Target, a RelE/StbE family addiction module toxin from Coriobacteriales: MFEIKVEAQFKVDYKRTMRMHPQLKSEFKAAVAELVAHGSLPAEYGAHELSNPGGNYNGHIDFHLSDGLVDVVVLYLPHKTNPMIRLVRMGTHQELFQGPLG

Starting nanobody: EVQLVESGGGVVQPGGSLRLSCAASGFTISTAFVYWYRQAAGIERELIASIIGPDFTKYVDSVKGRFTISRDNSENTMYLQMNSLRAEDTGLYYCAKGDLEITSDNRLVFTPEYWGQGTLVTVSS

Predicted starting complex, target first:
């Protein structure tokens, strides 16, 4: 069983994203439940490690929430040795690449 | 509207078995965090079993090996199979549904928010 911690910026991202796209909240809860239980996600979330050396989020894992109209990205960083995951950012591609939202 | 309705409680002798049911409406049980609690007279509710995620279960030590939590997604129902019952298992049994909360110390946790009315289990010779 994994502990989920959040970064301060993630809290801001989460509030904004759920205000703008409340229909994704159920899928986000399901993804968090999988992370708590297994430390990983089923394939339908499209999770993959970012491996862009010199990039802002190199080594982070992203996954996607989508209702067919909007695509929201969640970035997380698993702890190397402890059963712990840190949620780092959340938002649409445009929101994340325009810098901090809050 | 979220509702949880427990059933299956009753009187049983020590060593006996009971199966509790928790019928859910207003949400899909297969994607929810769901719990069994019990409450003995004069004591706070005690978490005894939970389903956290699609296939992860957790038990308090006092019921491990005796109780089994499960769910039937086609019936939207959670179960608690209670075997080898003891007098100290007597109490009011509640099912509960959790919701996601970010705590003040920046943890993401599921906290019980919706409760059933309870079903009484009495273990008595």
């Amino acid at each position: 069983m994994f502990e989920i911690k959040v970064e301060a910026q993630f809290k801001v991202d989460y509030k904004r994203t759920m205000r703008m796209h409340p229909q994704l909240k159920s899928e986000f809860k399901a993804a968090v439940a999988e992370l708590v239980a297994h430390g990983s996600l089923p394939a339908e979330y499209g999770a993959h490690e970012l491996s862009n050396p010199g990039g802002n989020y190199n080594g982070h894992i992203d996954f996607h929430l989508s209702d067919g109209l909007v695509d929201v990205v969640v970035l997380y960083l698993p702890h190397k040795t402890n059963p712990m995951i840190r949620l780092v950012r959340m938002g649409t591609h445009q929101e994340l690449f325009q810098g901090p939202l809050g | 509207e979220v509702q949880l309705v427990e059933s299956g409680g009753g009187v049983v002798q020590p060593g006996g078995s009971l199966r509790l049911s928790c019928a859910a409406s207003g949400f899909t049980i297969s994607t929810a965090f769901v719990y069994w609690y019990r409450q003995a007279a004069g004591i706070e509710r005690e978490l005894i079993a939970s389903i956290i995620g699609p296939d992860f279960t957790k038990y308090v030590d006092s019921v491990k090996g005796r109780f089994t939590i499960s769910r039937d997604n086609s019936e939207n129902t959670m179960y608690l199979q209670m075997n080898s019952l003891r007098a100290e298992d007597t109490g009011l049994y509640y099912c509960a549904k959790g919701d996601l909360e970010i705590t003040s110390d920046n943890r993401l946790v599921f906290t019980p928010e919706y409760w059933g009315q309870g079903t009484l289990v009495t273990v008595s010779s």

The target site combines a strand (Glu3 to Val6), a helical stretch bearing Lys11 and Tyr14, and a helix spanning Phe28 to His38, along with Met1 and Leu87. Numbering is sequential along each chain, rather than by an antibody scheme. All structures and binding effects here are computed, not measured.

## Variant 1

Q: What do N106L and R107H do in CDR3?

A: Predicted affinity decreases sharply. Binder Asn106 originally hydrogen-bonds to target Lys11 and pairs backbones with target Val6, while binder Arg107 rests against target Glu3 and Lys5. Leucine cannot form a side-chain hydrogen bond, which may contribute, but the variant cannot be placed reliably.

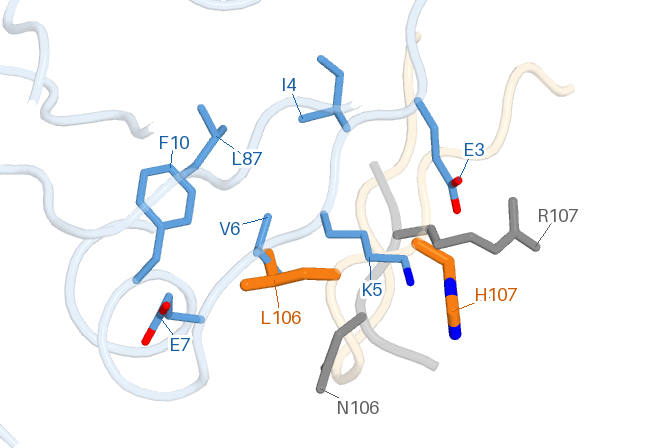
N106L and R107H overlaid on the earlier pose near target Glu3, Lys5 and Val6, with old side chains gray, new ones orange and target residues blue. The close-ups each come from a single predicted structure, whose polar contacts are dashed; a bond that most other predictions lack is treated as absent in the text.

## Variant 2

Q: How does I29V in CDR1 fare?

A: Predicted binding is essentially unchanged. Neither side chain touches the target steadily, although binder Leu108 loses contact with target Val6. The starting design remains the running best.

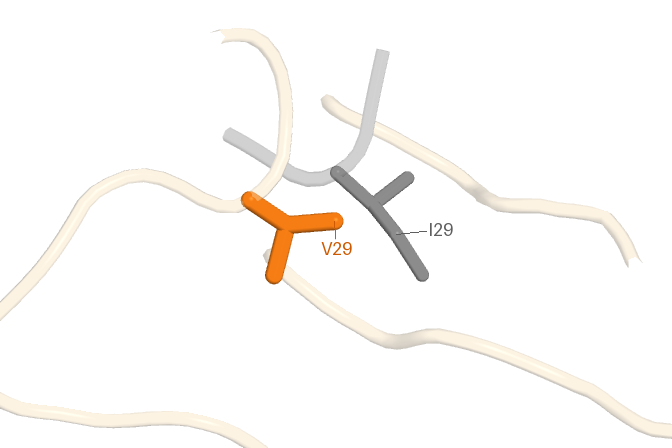
I29V, with no target residue close enough to draw.

## Variant 3

Q: What follows from N106V, L108R and F110I in CDR3?

A: The predicted effect is strongly negative, and the binding geometry becomes uncertain. In the running best, Leu108 pairs backbones with target Ile4 and nestles among target Ile4, Val6, Phe28 and Leu87, while binder Phe110 meets target Lys29 and Val32. Charged arginine probably suits that hydrophobic patch poorly, though the other replacements may contribute.

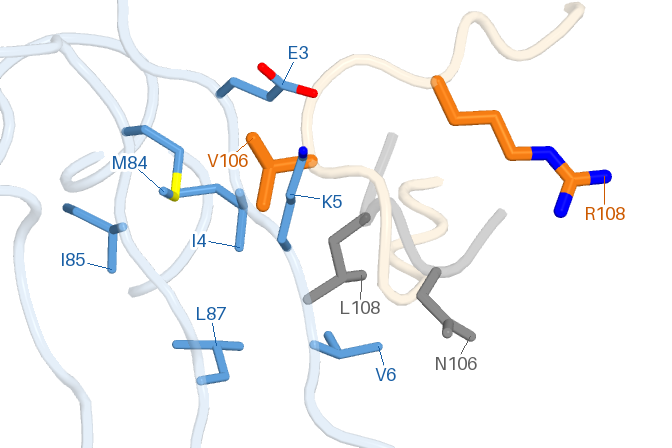
L108R and N106V overlaid on the earlier pose near target Ile4, Val6 and Leu87.

## Variant 4

Q: What happens with L100H and N106Q in CDR3?

A: The variant is predicted to bind far more weakly, with no dependable placement. Binder Leu100 lies against target Phe28 and Lys29, where polar histidine may fit badly. The longer glutamine could also disturb the hydrogen bond to target Lys11.

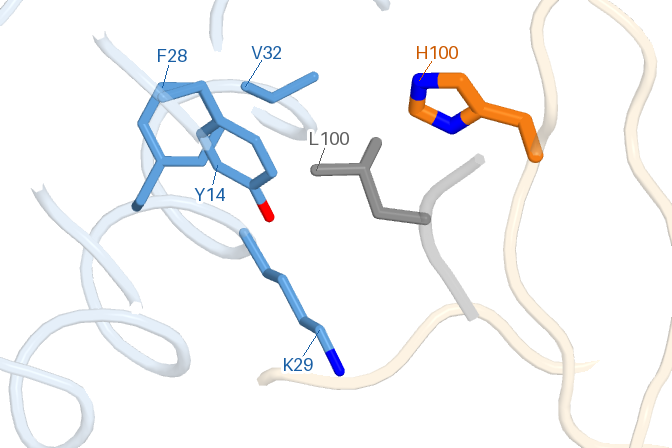
L100H overlaid on the earlier pose near target Phe28 and Lys29.

## Variant 5

Q: How do G53V and K58E in CDR2, with T103R in CDR3, affect binding?

A: Predicted affinity increases, and all three enter the running best. Where glycine only grazes target Ala33, valine sits against both Ala33 and Glu34. Binder Glu58 makes fuller contact with target Met1, while binder Arg103 has no steady partner. Binder Ile52 and Phe110 also gain contact with target Ala33 as binder Phe33 loses it, and binder Lys97 no longer sits near the like-charged target Lys29. Closer packing and less repulsion plausibly help, but no replacement is tested alone.

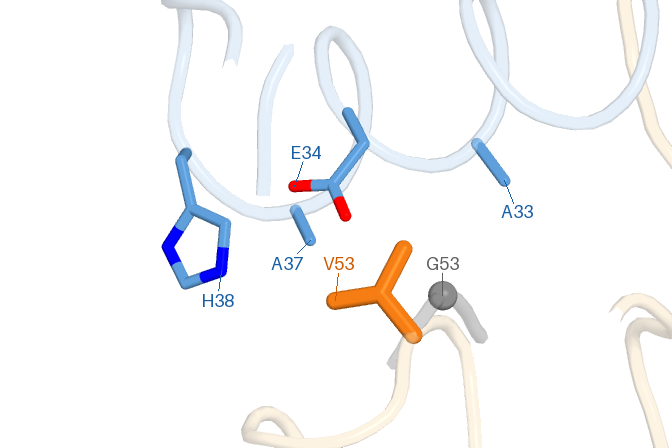
G53V beside target Ala33 and Glu34.

## Variant 6

Q: What do I102W, R107E and F110D do in CDR3?

A: They are predicted to impair binding severely, leaving the complex poorly defined. Beforehand, binder Ile102 touches target Lys11, binder Arg107 meets target Glu3 and Lys5, and binder Phe110 covers target Val32 and Ala33. Tryptophan may crowd its site, glutamate may repel target Glu3, and aspartate may bring charge onto a nonpolar surface.

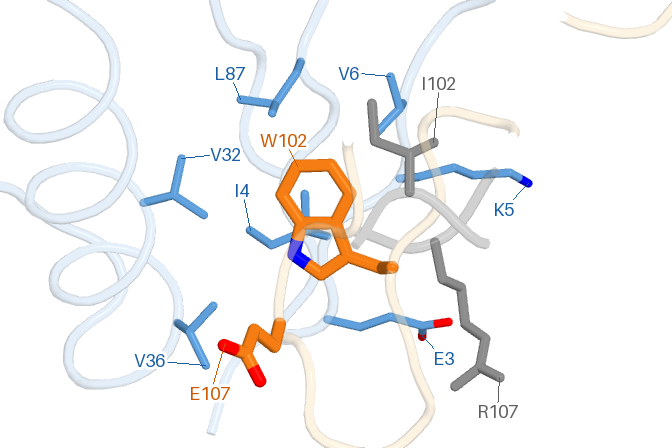
I102W and R107E with target Glu3, Lys5 and Val6.

## Variant 7

Q: What about V53Y and E58I in CDR2, with L100Y in CDR3?

A: Predicted binding is greatly reduced. Tyrosines may be too bulky where binder Val53 meets target Ala33 and Glu34, or where binder Leu100 meets target Phe28 and Lys29. Without a trustworthy structure, the effect of isoleucine near target Met1 is also unclear.

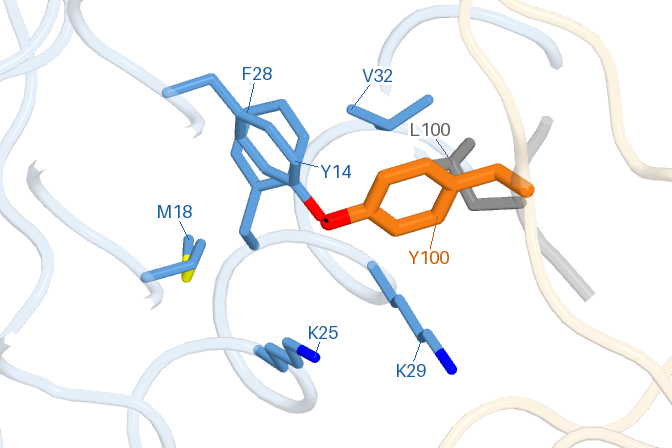
L100Y near target Tyr14, Phe28 and Lys29.

## Variant 8

Q: How do F56L in CDR2 and N106R in CDR3 fare?

A: The predicted effect is negative. Binder Leu56 retains target Met1 and Ala37 but loses target His38. Binder Arg106 keeps the backbone pairing and adds contact with target Val6, yet gives up the hydrogen bond to target Lys11. Either loss could explain the decline.

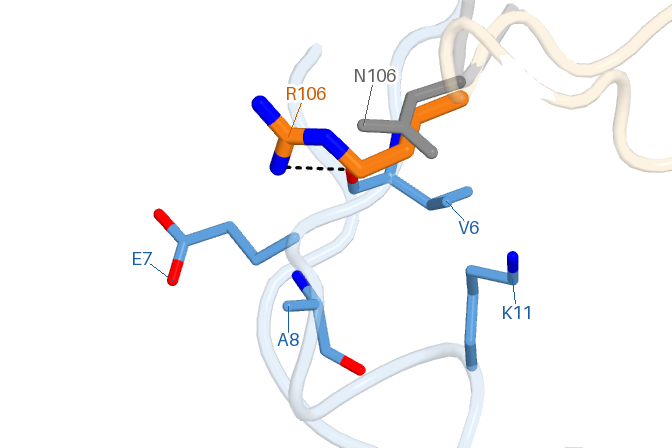
N106R near target Val6 and Lys11.

## Variant 9

Q: What results from I52E in CDR2 and L100F in CDR3?

A: Predicted affinity decreases steeply, and no reliable arrangement emerges. Glutamate puts a charge where binder Ile52 touches nonpolar target Ala33. Phenylalanine keeps position 100 hydrophobic but may have an unsuitable shape beside target Phe28 and Lys29.

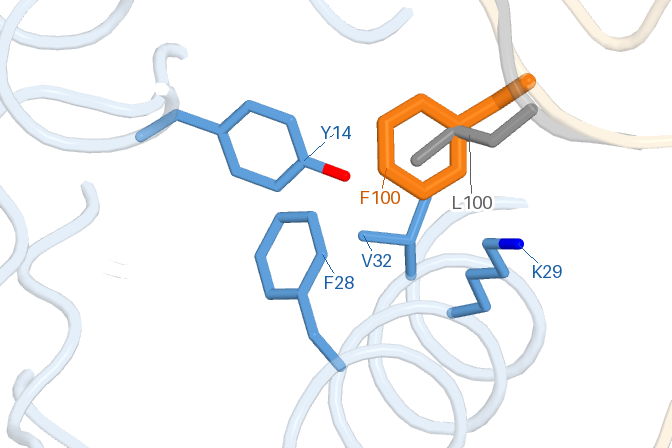
L100F near target Phe28, Lys29 and Val32.

## Variant 10

Q: What does D99Q do in CDR3?

A: Predicted binding is about the same, and the replacement is not kept. Binder Asp99 forms a salt bridge with target Lys29, whereas glutamine makes no lasting contact. The bridge apparently adds little, perhaps because water competes for both charges.

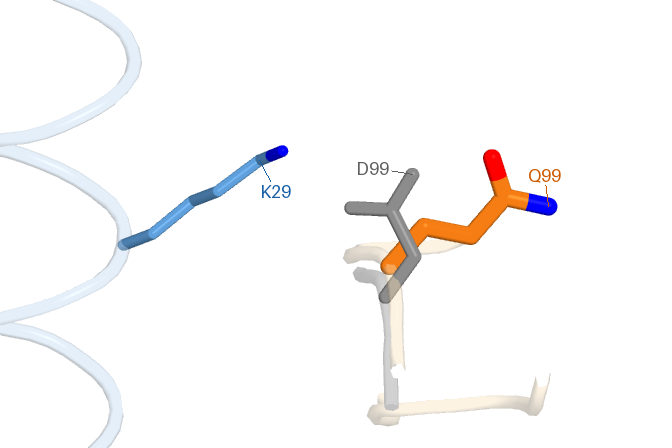
D99Q beside target Lys29.

## Variant 11

Q: How do P54L in CDR2 and L100S and I102L in CDR3 compare with the running best?

A: Much weaker binding is predicted, with the nanobody's position unresolved. Binder Pro54 has no steady contact to lose. Small, polar serine probably sacrifices packing against target Phe28 and Lys29, while leucine's different branching may alter the fit at target Lys11.

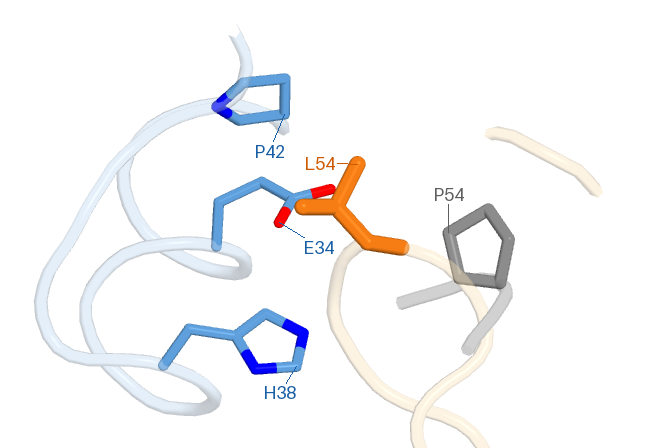
P54L overlaid on the earlier pose near target Glu34 and His38.

## Variant 12

Q: What is the effect of F56W in CDR2?

A: It is predicted to impair binding. Tryptophan keeps target Ala37 and His38 but loses target Met1, and binder Ile52 loses target Ala33. Since the smaller leucine also sheds a contact, phenylalanine seems the best-sized of the three.

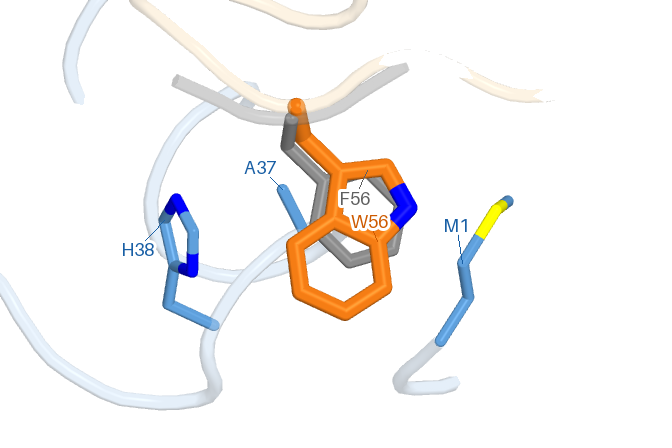
F56W near target Met1, Ala37 and His38.

## Variant 13

Q: What happens with F110L in CDR3?

A: Predicted binding is improved, and Leu110 joins the running best. Leucine keeps target Ala33 but gives up target Val32. Meanwhile, binder Phe33 regains target Ala33 and binder Ile52 reaches target Val36, suggesting that the smaller side chain lets its neighbours settle against the helix.

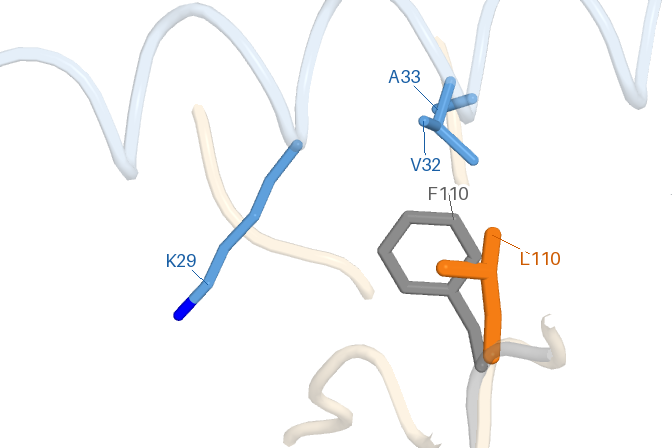
F110L beside target Lys29, Val32 and Ala33.

## Variant 14

Q: What do I29V in CDR1 and T111P in CDR3 do together?

A: The variant is predicted to bind more tightly and becomes the running best. Neither position contacts the target steadily before or after, though binder Asn106 gains packing against target Val6. Because I29V alone is neutral in an earlier background, proline is the likelier contributor, perhaps by stiffening CDR3.

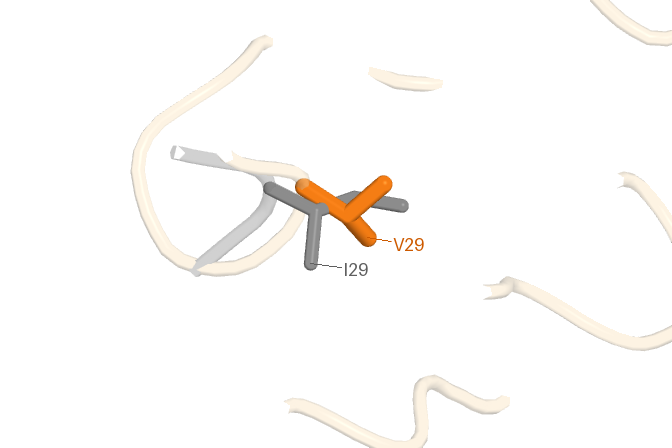
I29V, with no target residue within drawing range.

## Variant 15

Q: What follows from I52W and V53H in CDR2, with R107V in CDR3?

A: Predicted affinity decreases greatly. Binder Trp52 trades target Val36 for Ala37 and a hydrogen bond to Glu34, and binder Val107 lies against target Glu3 and Lys5. However, binder His53 only skims the surface, losing valine's fit against target Ala33, Glu34 and Ala37. Binder Phe56, Leu100 and Ile102 also lose target Ala37, Val32 and Tyr14, respectively. The added CDR2 bulk may shift the whole interface.

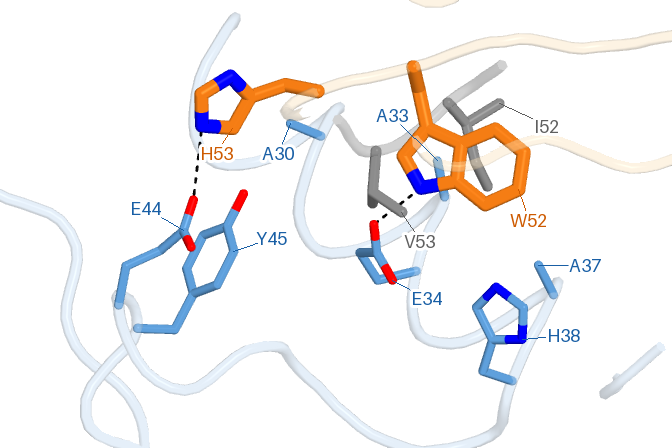
I52W and V53H near target Ala33, Glu34 and Ala37, with the old binder overlaid on the new pose.

## Variant 16

Q: How does V53T in CDR2 fare?

A: The predicted effect is roughly neutral, so valine stays. Threonine retains target Ala33 and Glu34 while losing Ala37. Its similar branched shape probably preserves enough of the fit.

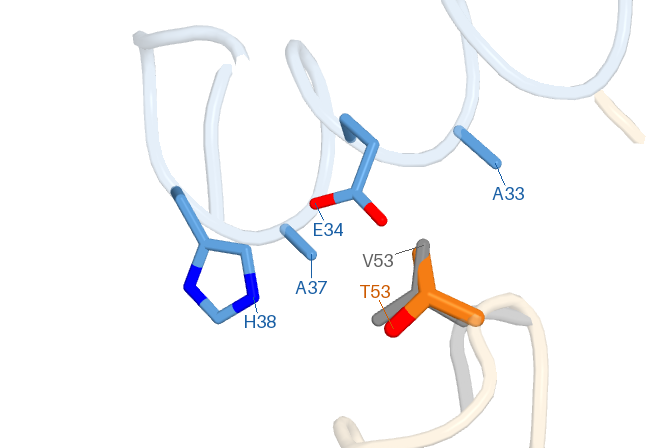
V53T beside target Ala33, Glu34 and Ala37.

## Variant 17

Q: What results from D99Q and I102V in CDR3?

A: Predicted binding is sharply reduced, with no convincing bound structure. The running best has Asp99 bridging to target Lys29 and Ile102 against target Lys11 and Tyr14. As D99Q alone changes little earlier, shortening binder Ile102 is the likelier cause, although the replacements may interact.

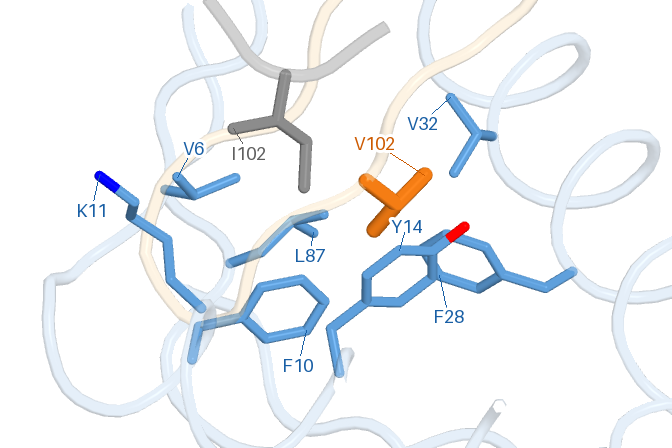
I102V overlaid on the earlier pose near target Lys11 and Tyr14.

## Variant 18

Q: What do V53N in CDR2 and L108D and L110K in CDR3 do?

A: Their predicted effect is strongly negative, and the placement is unreliable. Binder Leu108 normally contacts target Ile4, Val6, Phe28 and Val32, while binder Val53 and Leu110 share target Ala33. Burying polar or charged groups on these nonpolar surfaces is probably costly.

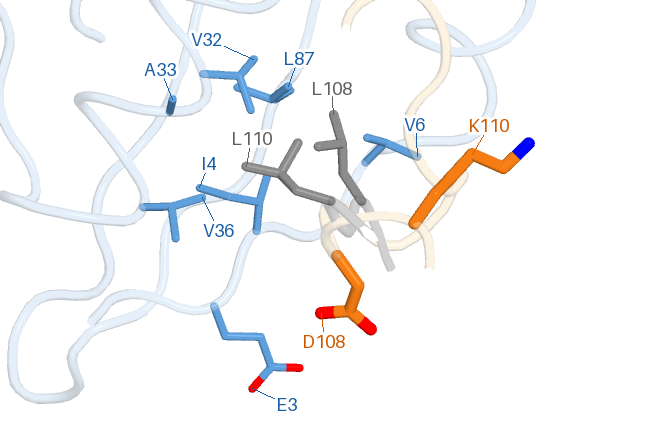
L108D and L110K overlaid on the earlier pose near target Ile4, Val32 and Ala33.

## The overall best

The best design carries I29V, G53V, K58E, T103R, F110L and T111P. It is predicted to bind far more tightly than the start, through a confidently modelled interface.

Final sequence: EVQLVESGGGVVQPGGSLRLSCAASGFTVSTAFVYWYRQAAGIERELIASIIVPDFTEYVDSVKGRFTISRDNSENTMYLQMNSLRAEDTGLYYCAKGDLEIRSDNRLVLPPEYWGQGTLVTVSS

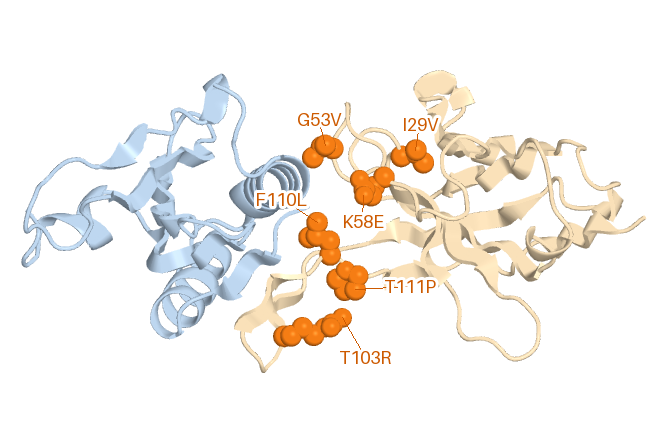
The final complex, with the target pale blue, the binder pale orange and side chains that differ from the start as orange spheres.

## What this target wants

The predictions favor closely fitted hydrophobic side chains. In CDR3, binder Leu108 occupies the patch around target Ile4, Val6, Phe28 and Val32, binder Leu100 meets target Phe28, Lys29 and Val32, and binder Ile102 reaches target Lys11 and Tyr14. Binder Asn106 and Leu108 pair backbones with the target strand, and the asparagine also hydrogen-bonds to target Lys11.

Around target Ala33, they favor binder Ile52, a small branched residue at 53, and leucine over phenylalanine at 110. Binder Phe56 spans target Met1, Ala37 and His38. Binder Pro111 may help indirectly, while the salt bridge from binder Asp99 appears dispensable on its own.

The predictions argue against tryptophan at binder position 56, charges at 52, 108 or 110, large rings at 53 or 100, and reshaping Ile102. Apart from the first, these cautions rest on combined replacements and are less certain.